# Fitting a nanobody to a DUF551 surface

How does a binder cover greasy side chains while also satisfying the polar groups beside them? That is the problem posed by this site on a DUF551 domain-containing protein from Paenibacillus. Its strands display leucine and isoleucine, while its loops are rich in asparagine, whose amides need hydrogen-bond partners when buried. Every structure and effect here is predicted, and none comes from measurement.

Here is our target: MIEWRKYDPTDRSIPSHVDHIVTNGRNTLIAQHASIPGKGKYGWRINNALIPWVTHWSPINKPGEEEA

And here is our starting nanobody: QVQLVESGGGSVQAGGSLRLSCAASGRLSSNYLMAWFRQAPGKERENVAVINWNGDRTYYAESVKGRFTISRDNAKNTVYLQMNSLKPEDTAVYYCAAIGFYYSGGYYARQSTYWGQGTQVTVSS

Predicted starting complex, target first:
Amino acid sequence: MIEWRKYDPTDRSIPSHVDHIVTNGRNTLIAQHASIPGKGKYGWRINNALIPWVTHWSPINKPGEEEA
Amino acid sequence: QVQLVESGGGSVQAGGSLRLSCAASGRLSSNYLMAWFRQAPGKERENVAVINWNGDRTYYAESVKGRFTISRDNAKNTVYLQMNSLKPEDTAVYYCAAIGFYYSGGYYARQSTYWGQGTQVTVSS
């Protein structure tokens, strides 16, 4: 079960450089929240390439690791 | 085990059109999204368009919406980006990507991401 959280670009509590499930309601990917050195702006990325359309994100739950 | 080869880049005057192609070698599963990214000089690579396997779900970056169209031909294993009303700001290296994500019944796994080598698009004013 995916527990979606609304993406707030100012939210500094989002774990950086950790895989998360991200979506815009139409497309879903695994990406990391990170900044590019020298830019200072955080965003969702795949191999450092920016995914500018993320509206919601969720932690990745492994099979059988978490219940409820 | 999948190779992506872009073609169709080149130079064009502002207002012109180009059509990029991305031919995939090998077999992609139906859970792969195909995407176009671009990287302008001094900027980070960013996604400009996405299409799912069935072709019925697309996304466009706001800067290209209404001007670019992503499409695919599964019989030819090829993805296209039709670029109309080109602007100098569209000048970049364009990359095709295949992005895999599997999620079913509460289980998920990242699959490999494949990238092409890129094709240059230059739009002069």

Numbering runs sequentially along each chain, without an antibody scheme. At the outset, the nanobody's framework meets the target loop from A49 to W53, while its L33, I99 and F101 cover target T28 to I30. We compare each mutant with the current lead, initially this starting design.

## R57→Q

With R57→Q in CDR2, predicted affinity decreases. The arginine only grazes target R26 and N27, and the mutant cannot be placed reliably. Such light contacts do not explain the loss.

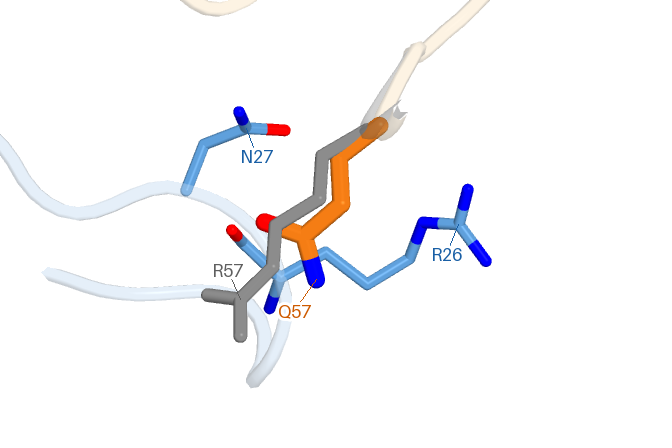
R57→Q is overlaid on the earlier pose, with the old side chain gray, the new one orange, and target R26 and N27 blue. These views use one predicted model apiece and draw its polar contacts as dashes; some don't hold up in repeat predictions, and the text doesn't count them.

## Y108→V

The CDR3 mutant Y108→V is predicted to bind more weakly. Tyrosine just brushes target I60, and with valine the docking is uncertain. Perhaps the ring helps shape the loop.

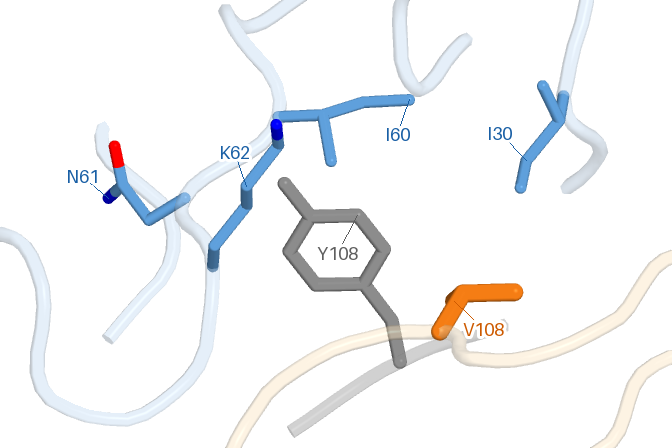
Y108→V is overlaid on the earlier pose near target I30, I60, N61 and K62.

## L33→Y and V50→T

Pair L33→Y in CDR1 with V50→T in CDR2, and predicted affinity hardly moves. Tyrosine keeps leucine's contact with target L29 and adds N27. But threonine drops valine's faint contacts with target N27 and W53, and binder T58 loses its backbone hydrogen bond to target R26. Gains and losses may cancel.

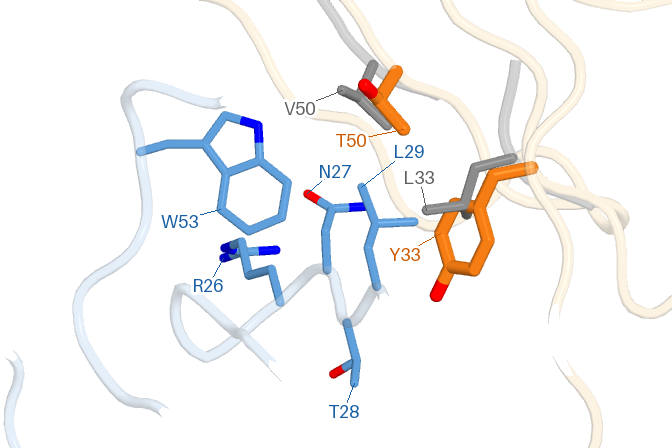
L33→Y and V50→T appear with target R26 to L29 and W53.

## R110→K

R110→K in CDR3 decreases predicted affinity. Arginine forms a salt bridge with target D19 and rests against I30; the lysine mutant has no dependable placement. Positive charge alone apparently cannot replace arginine's reach and flat head group here.

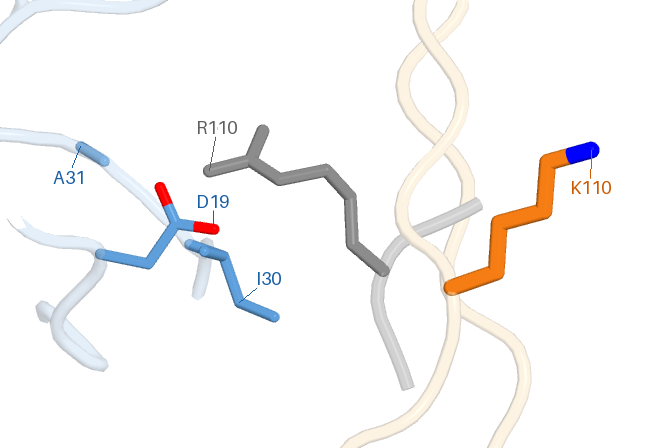
R110→K is overlaid on the earlier pose beside target D19, I30 and A31.

## Y103→P

For Y103→P in CDR3, the prediction is weaker binding. Tyrosine scarcely reaches target M1, and the mutant's position is unresolved. Proline may restrict the loop's backbone unfavorably.

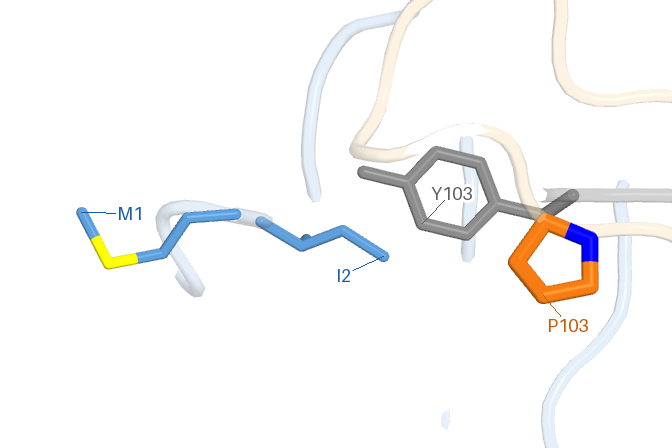
Y103→P is shown with target M1 and I2.

## R57→N and Y107→P

Combining R57→N in CDR2 with Y107→P in CDR3 lowers predicted affinity. In the current lead, arginine skims target R26 and N27, and tyrosine lies against P63. The mutant gives no trustworthy arrangement, and we cannot apportion the blame.

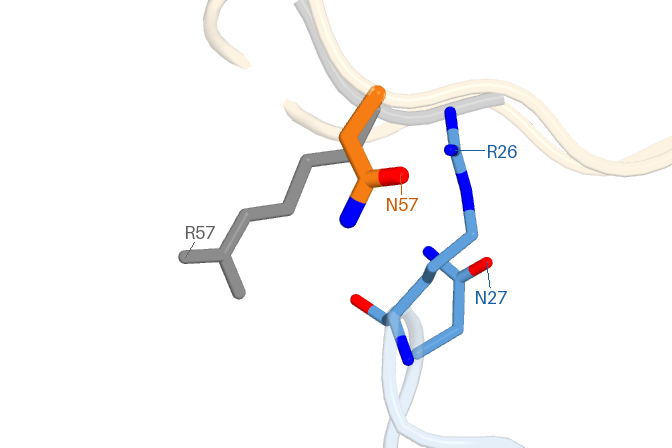
R57→N is overlaid on the earlier pose near target R26 and N27.

## V50→S and Y59→F

The CDR2 double mutant V50→S and Y59→F is expected to bind more weakly. Valine lightly touches target N27 and W53, and tyrosine leans on W53. The mutant's contacts are uncertain, so either replacement could be responsible. Our starting design remains the current lead.

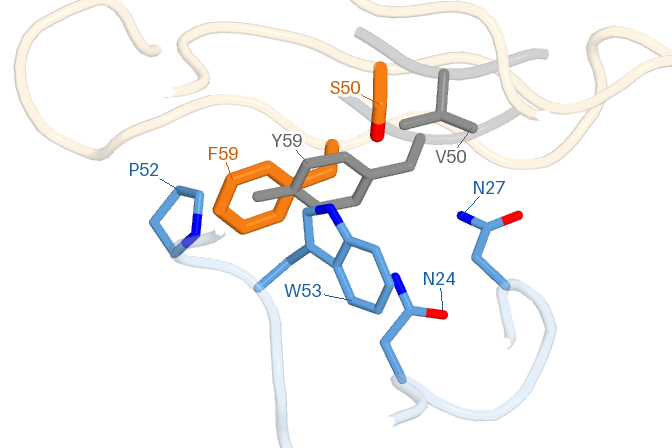
V50→S and Y59→F appear with target N24, N27, P52 and W53.

## T58→V and Y107→S

With T58→V in CDR2 and Y107→S in CDR3, predicted affinity increases, and we carry both forward. Position 58 trades its backbone hydrogen bond to target R26 for glancing contacts with R26 and N27. Position 107 leaves target P63 and just reaches I60 and N61. These lighter contacts do not explain the gain, and neither replacement can claim it alone.

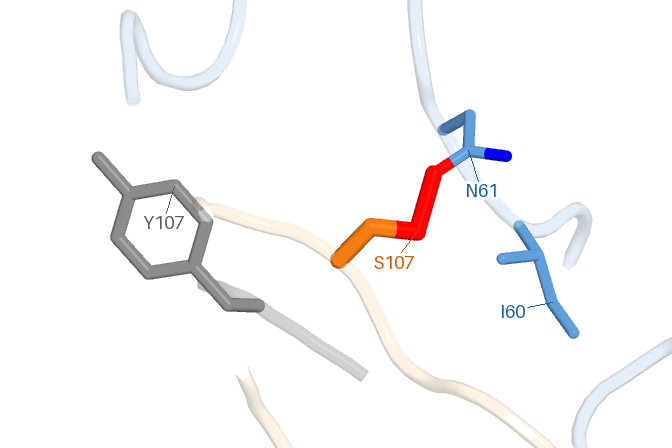
Y107→S is shown near target I60 and N61, with the old binder overlaid on the new pose.

## Y108→H

The CDR3 mutant Y108→H is predicted to bind more tightly and becomes the current lead. Tyrosine by now sits against target I2 and I21. Histidine instead hydrogen-bonds to target N61 and contacts E66, which suggests that a small polar ring suits this polar stretch.

Elsewhere, binder L33, R57 and F101 gain contacts with target N27, R26 and I21, respectively. Binder R110 loses both target D19 and I30, so its salt bridge appears dispensable in this setting.

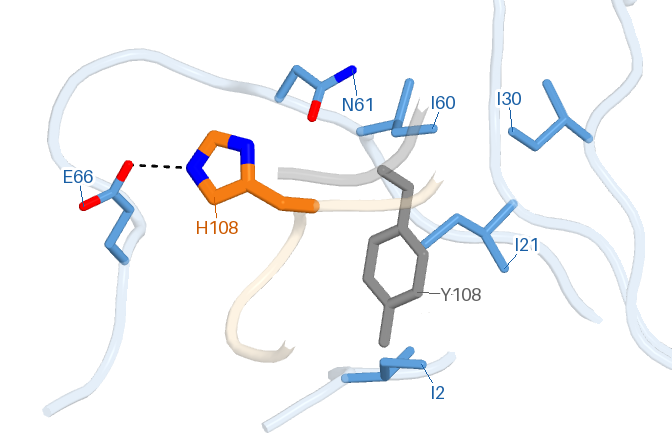
Y108→H appears with target I2, I21, N61 and E66.

## Y59→T

Y59→T in CDR2 brings a large increase in predicted affinity, and we keep it. Tyrosine presses against target N24 and W53. Threonine retains the W53 contact while hydrogen-bonding to target N24 and N27. Binder R57 gains a backbone hydrogen bond to target N27, although binder L33 and F101 lose their newly acquired contacts.

Why might the smaller residue do better? Threonine holds a hydroxyl and a methyl close to the backbone, plausibly serving the amides and the tryptophan at once.

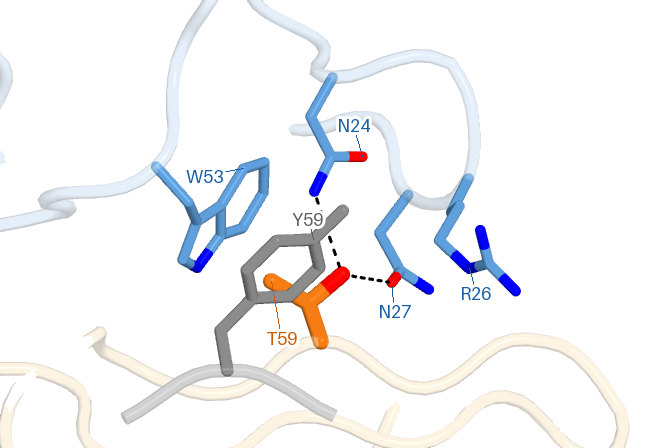
Y59→T is shown among target N24, R26, N27 and W53.

## V58→Y and G106→A

Predicted affinity holds steady with V58→Y in CDR2 and G106→A in CDR3, so neither is kept. In the current lead, position 58 again makes a backbone hydrogen bond to target R26, and tyrosine preserves it. Alanine gives up glycine's marginal contacts with target N61 and E65. Meanwhile, binder T59 gains a backbone hydrogen bond to target N27, and binder I99 leaves target L29.

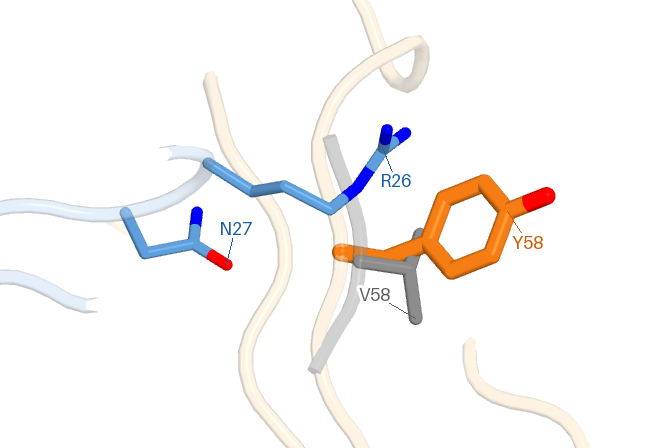
V58→Y appears beside target R26 and N27.

## G106→K

The CDR3 mutant G106→K is predicted to bind about as tightly as the current lead, which stays. Glycine grazes target N61 and E65; lysine grazes only N61, forming no salt bridge. Binder H108 picks up target P63 without evident benefit.

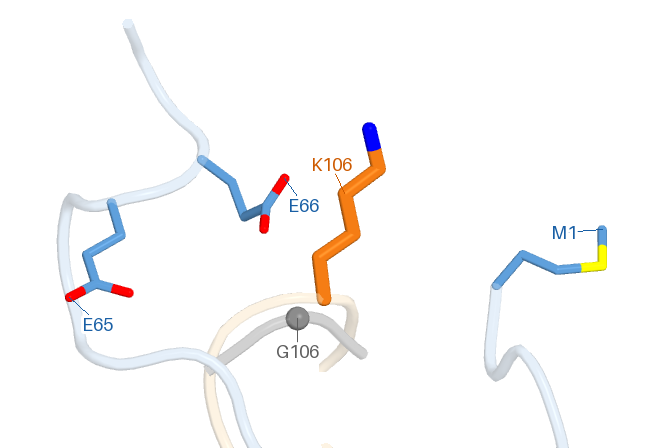
G106→K is shown with target M1, E65 and E66.

## T59→V and F101→E

Put T59→V in CDR2 together with F101→E in CDR3, and predicted affinity decreases sharply. No reliable complex emerges. Valine lacks threonine's hydroxyl for target N24 and N27, while glutamate brings charge where phenylalanine covers target T28, L29 and I30. Either could be costly.

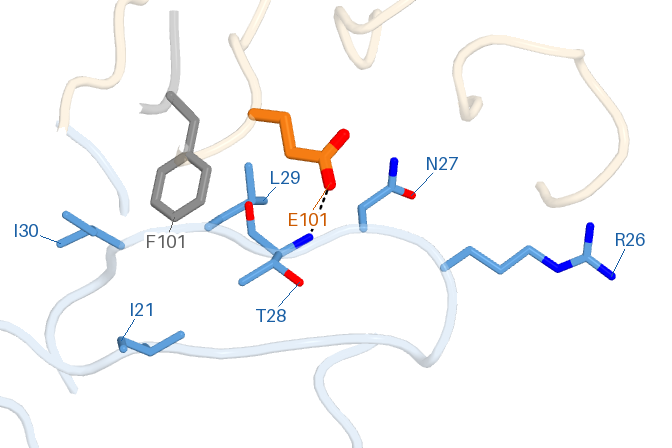
F101→E appears with target I21 and R26 to I30.

## T59→L and Q111→Y

The mutant carrying T59→L in CDR2 and Q111→Y in CDR3 is predicted to bind far more weakly. Its docking is uncertain, but leucine's side chain cannot reproduce threonine's hydrogen bonds to target N24 and N27. Tyrosine may also disrupt glutamine's packing against target I30 and its hydrogen bond to that residue's backbone.

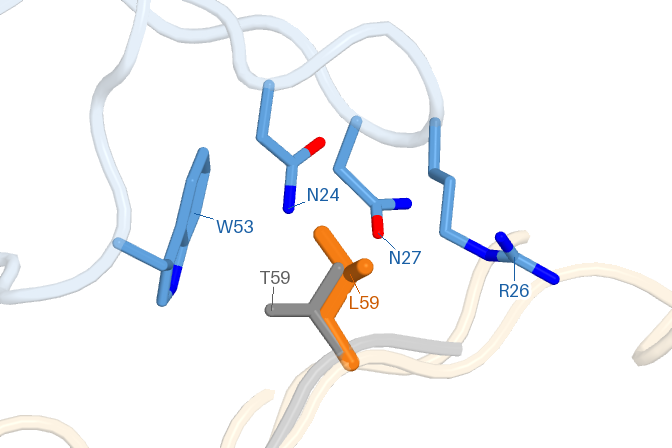
T59→L is overlaid on the earlier pose among target N24, R26, N27 and W53.

## G105→F

G105→F in CDR3 leaves predicted affinity essentially unchanged and is not adopted. Neither residue touches the target consistently, so the ring seems to find no partner. Binder H108 does gain a hydrogen bond to the backbone of target N61 and a contact with P63.

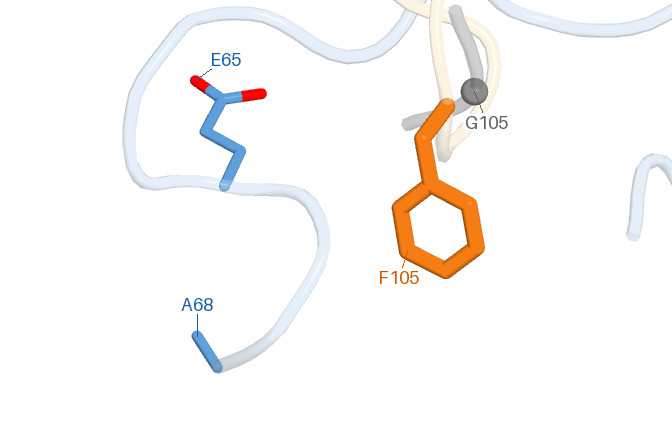
G105→F is shown with target E65 and A68.

## T59→R and F101→L

A large decrease in predicted affinity follows T59→R in CDR2 with F101→L in CDR3. Arginine lies against target N24 and W53 but lacks threonine's hydrogen bonds. Leucine keeps target T28 and I30 but loses L29, and binder A109 loses target I21. Both replacements may contribute.

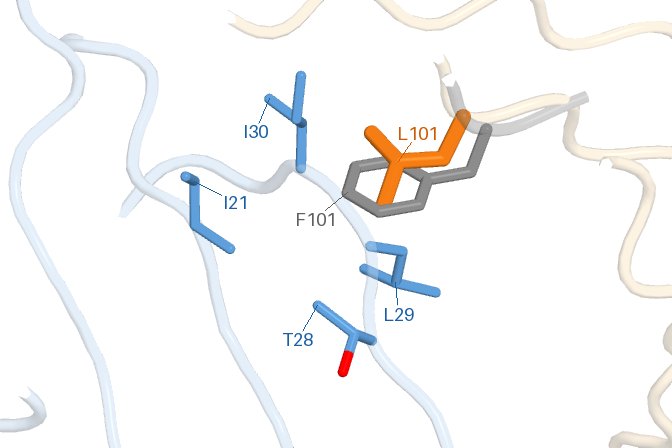
F101→L appears with target I21, T28, L29 and I30.

## T58→V, Y59→T, Y107→S and Y108→H together

Our best design carries these four replacements. It has a confidently modelled interface and is predicted to bind far more tightly than the start.

Here is its sequence: QVQLVESGGGSVQAGGSLRLSCAASGRLSSNYLMAWFRQAPGKERENVAVINWNGDRVTYAESVKGRFTISRDNAKNTVYLQMNSLKPEDTAVYYCAAIGFYYSGGSHARQSTYWGQGTQVTVSS

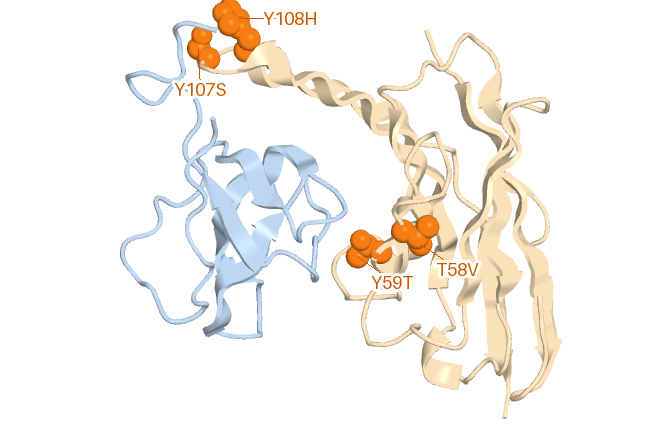
The whole complex shows the target in pale blue and the binder in pale orange, with replaced side chains as orange spheres.

So what does this target want? Above all, the predictions favor threonine at binder position 59, a small hydrogen-bonding partner for target N24 and N27 that still meets W53. They also favor histidine at 108, near target N61, and valine at 58 paired with serine at 107.

The favored design keeps nonpolar side chains over the target's strands: binder L33, I99, F101 and A109, assisted by Y103, with Q111 hydrogen-bonding to the backbone of target I30. Its framework F37, R45, N47 and W115, never varied here, hold the target loop from A49 to W53 through packing and hydrogen bonds.

The predictions reveal no reward for added bulk at binder positions 105 or 106. In the starting design, they disfavor Q57, P103, V108 and K110. Most strongly, they disfavor giving up binder T59 together with F101 or Q111, although those paired replacements leave each position's share unknown.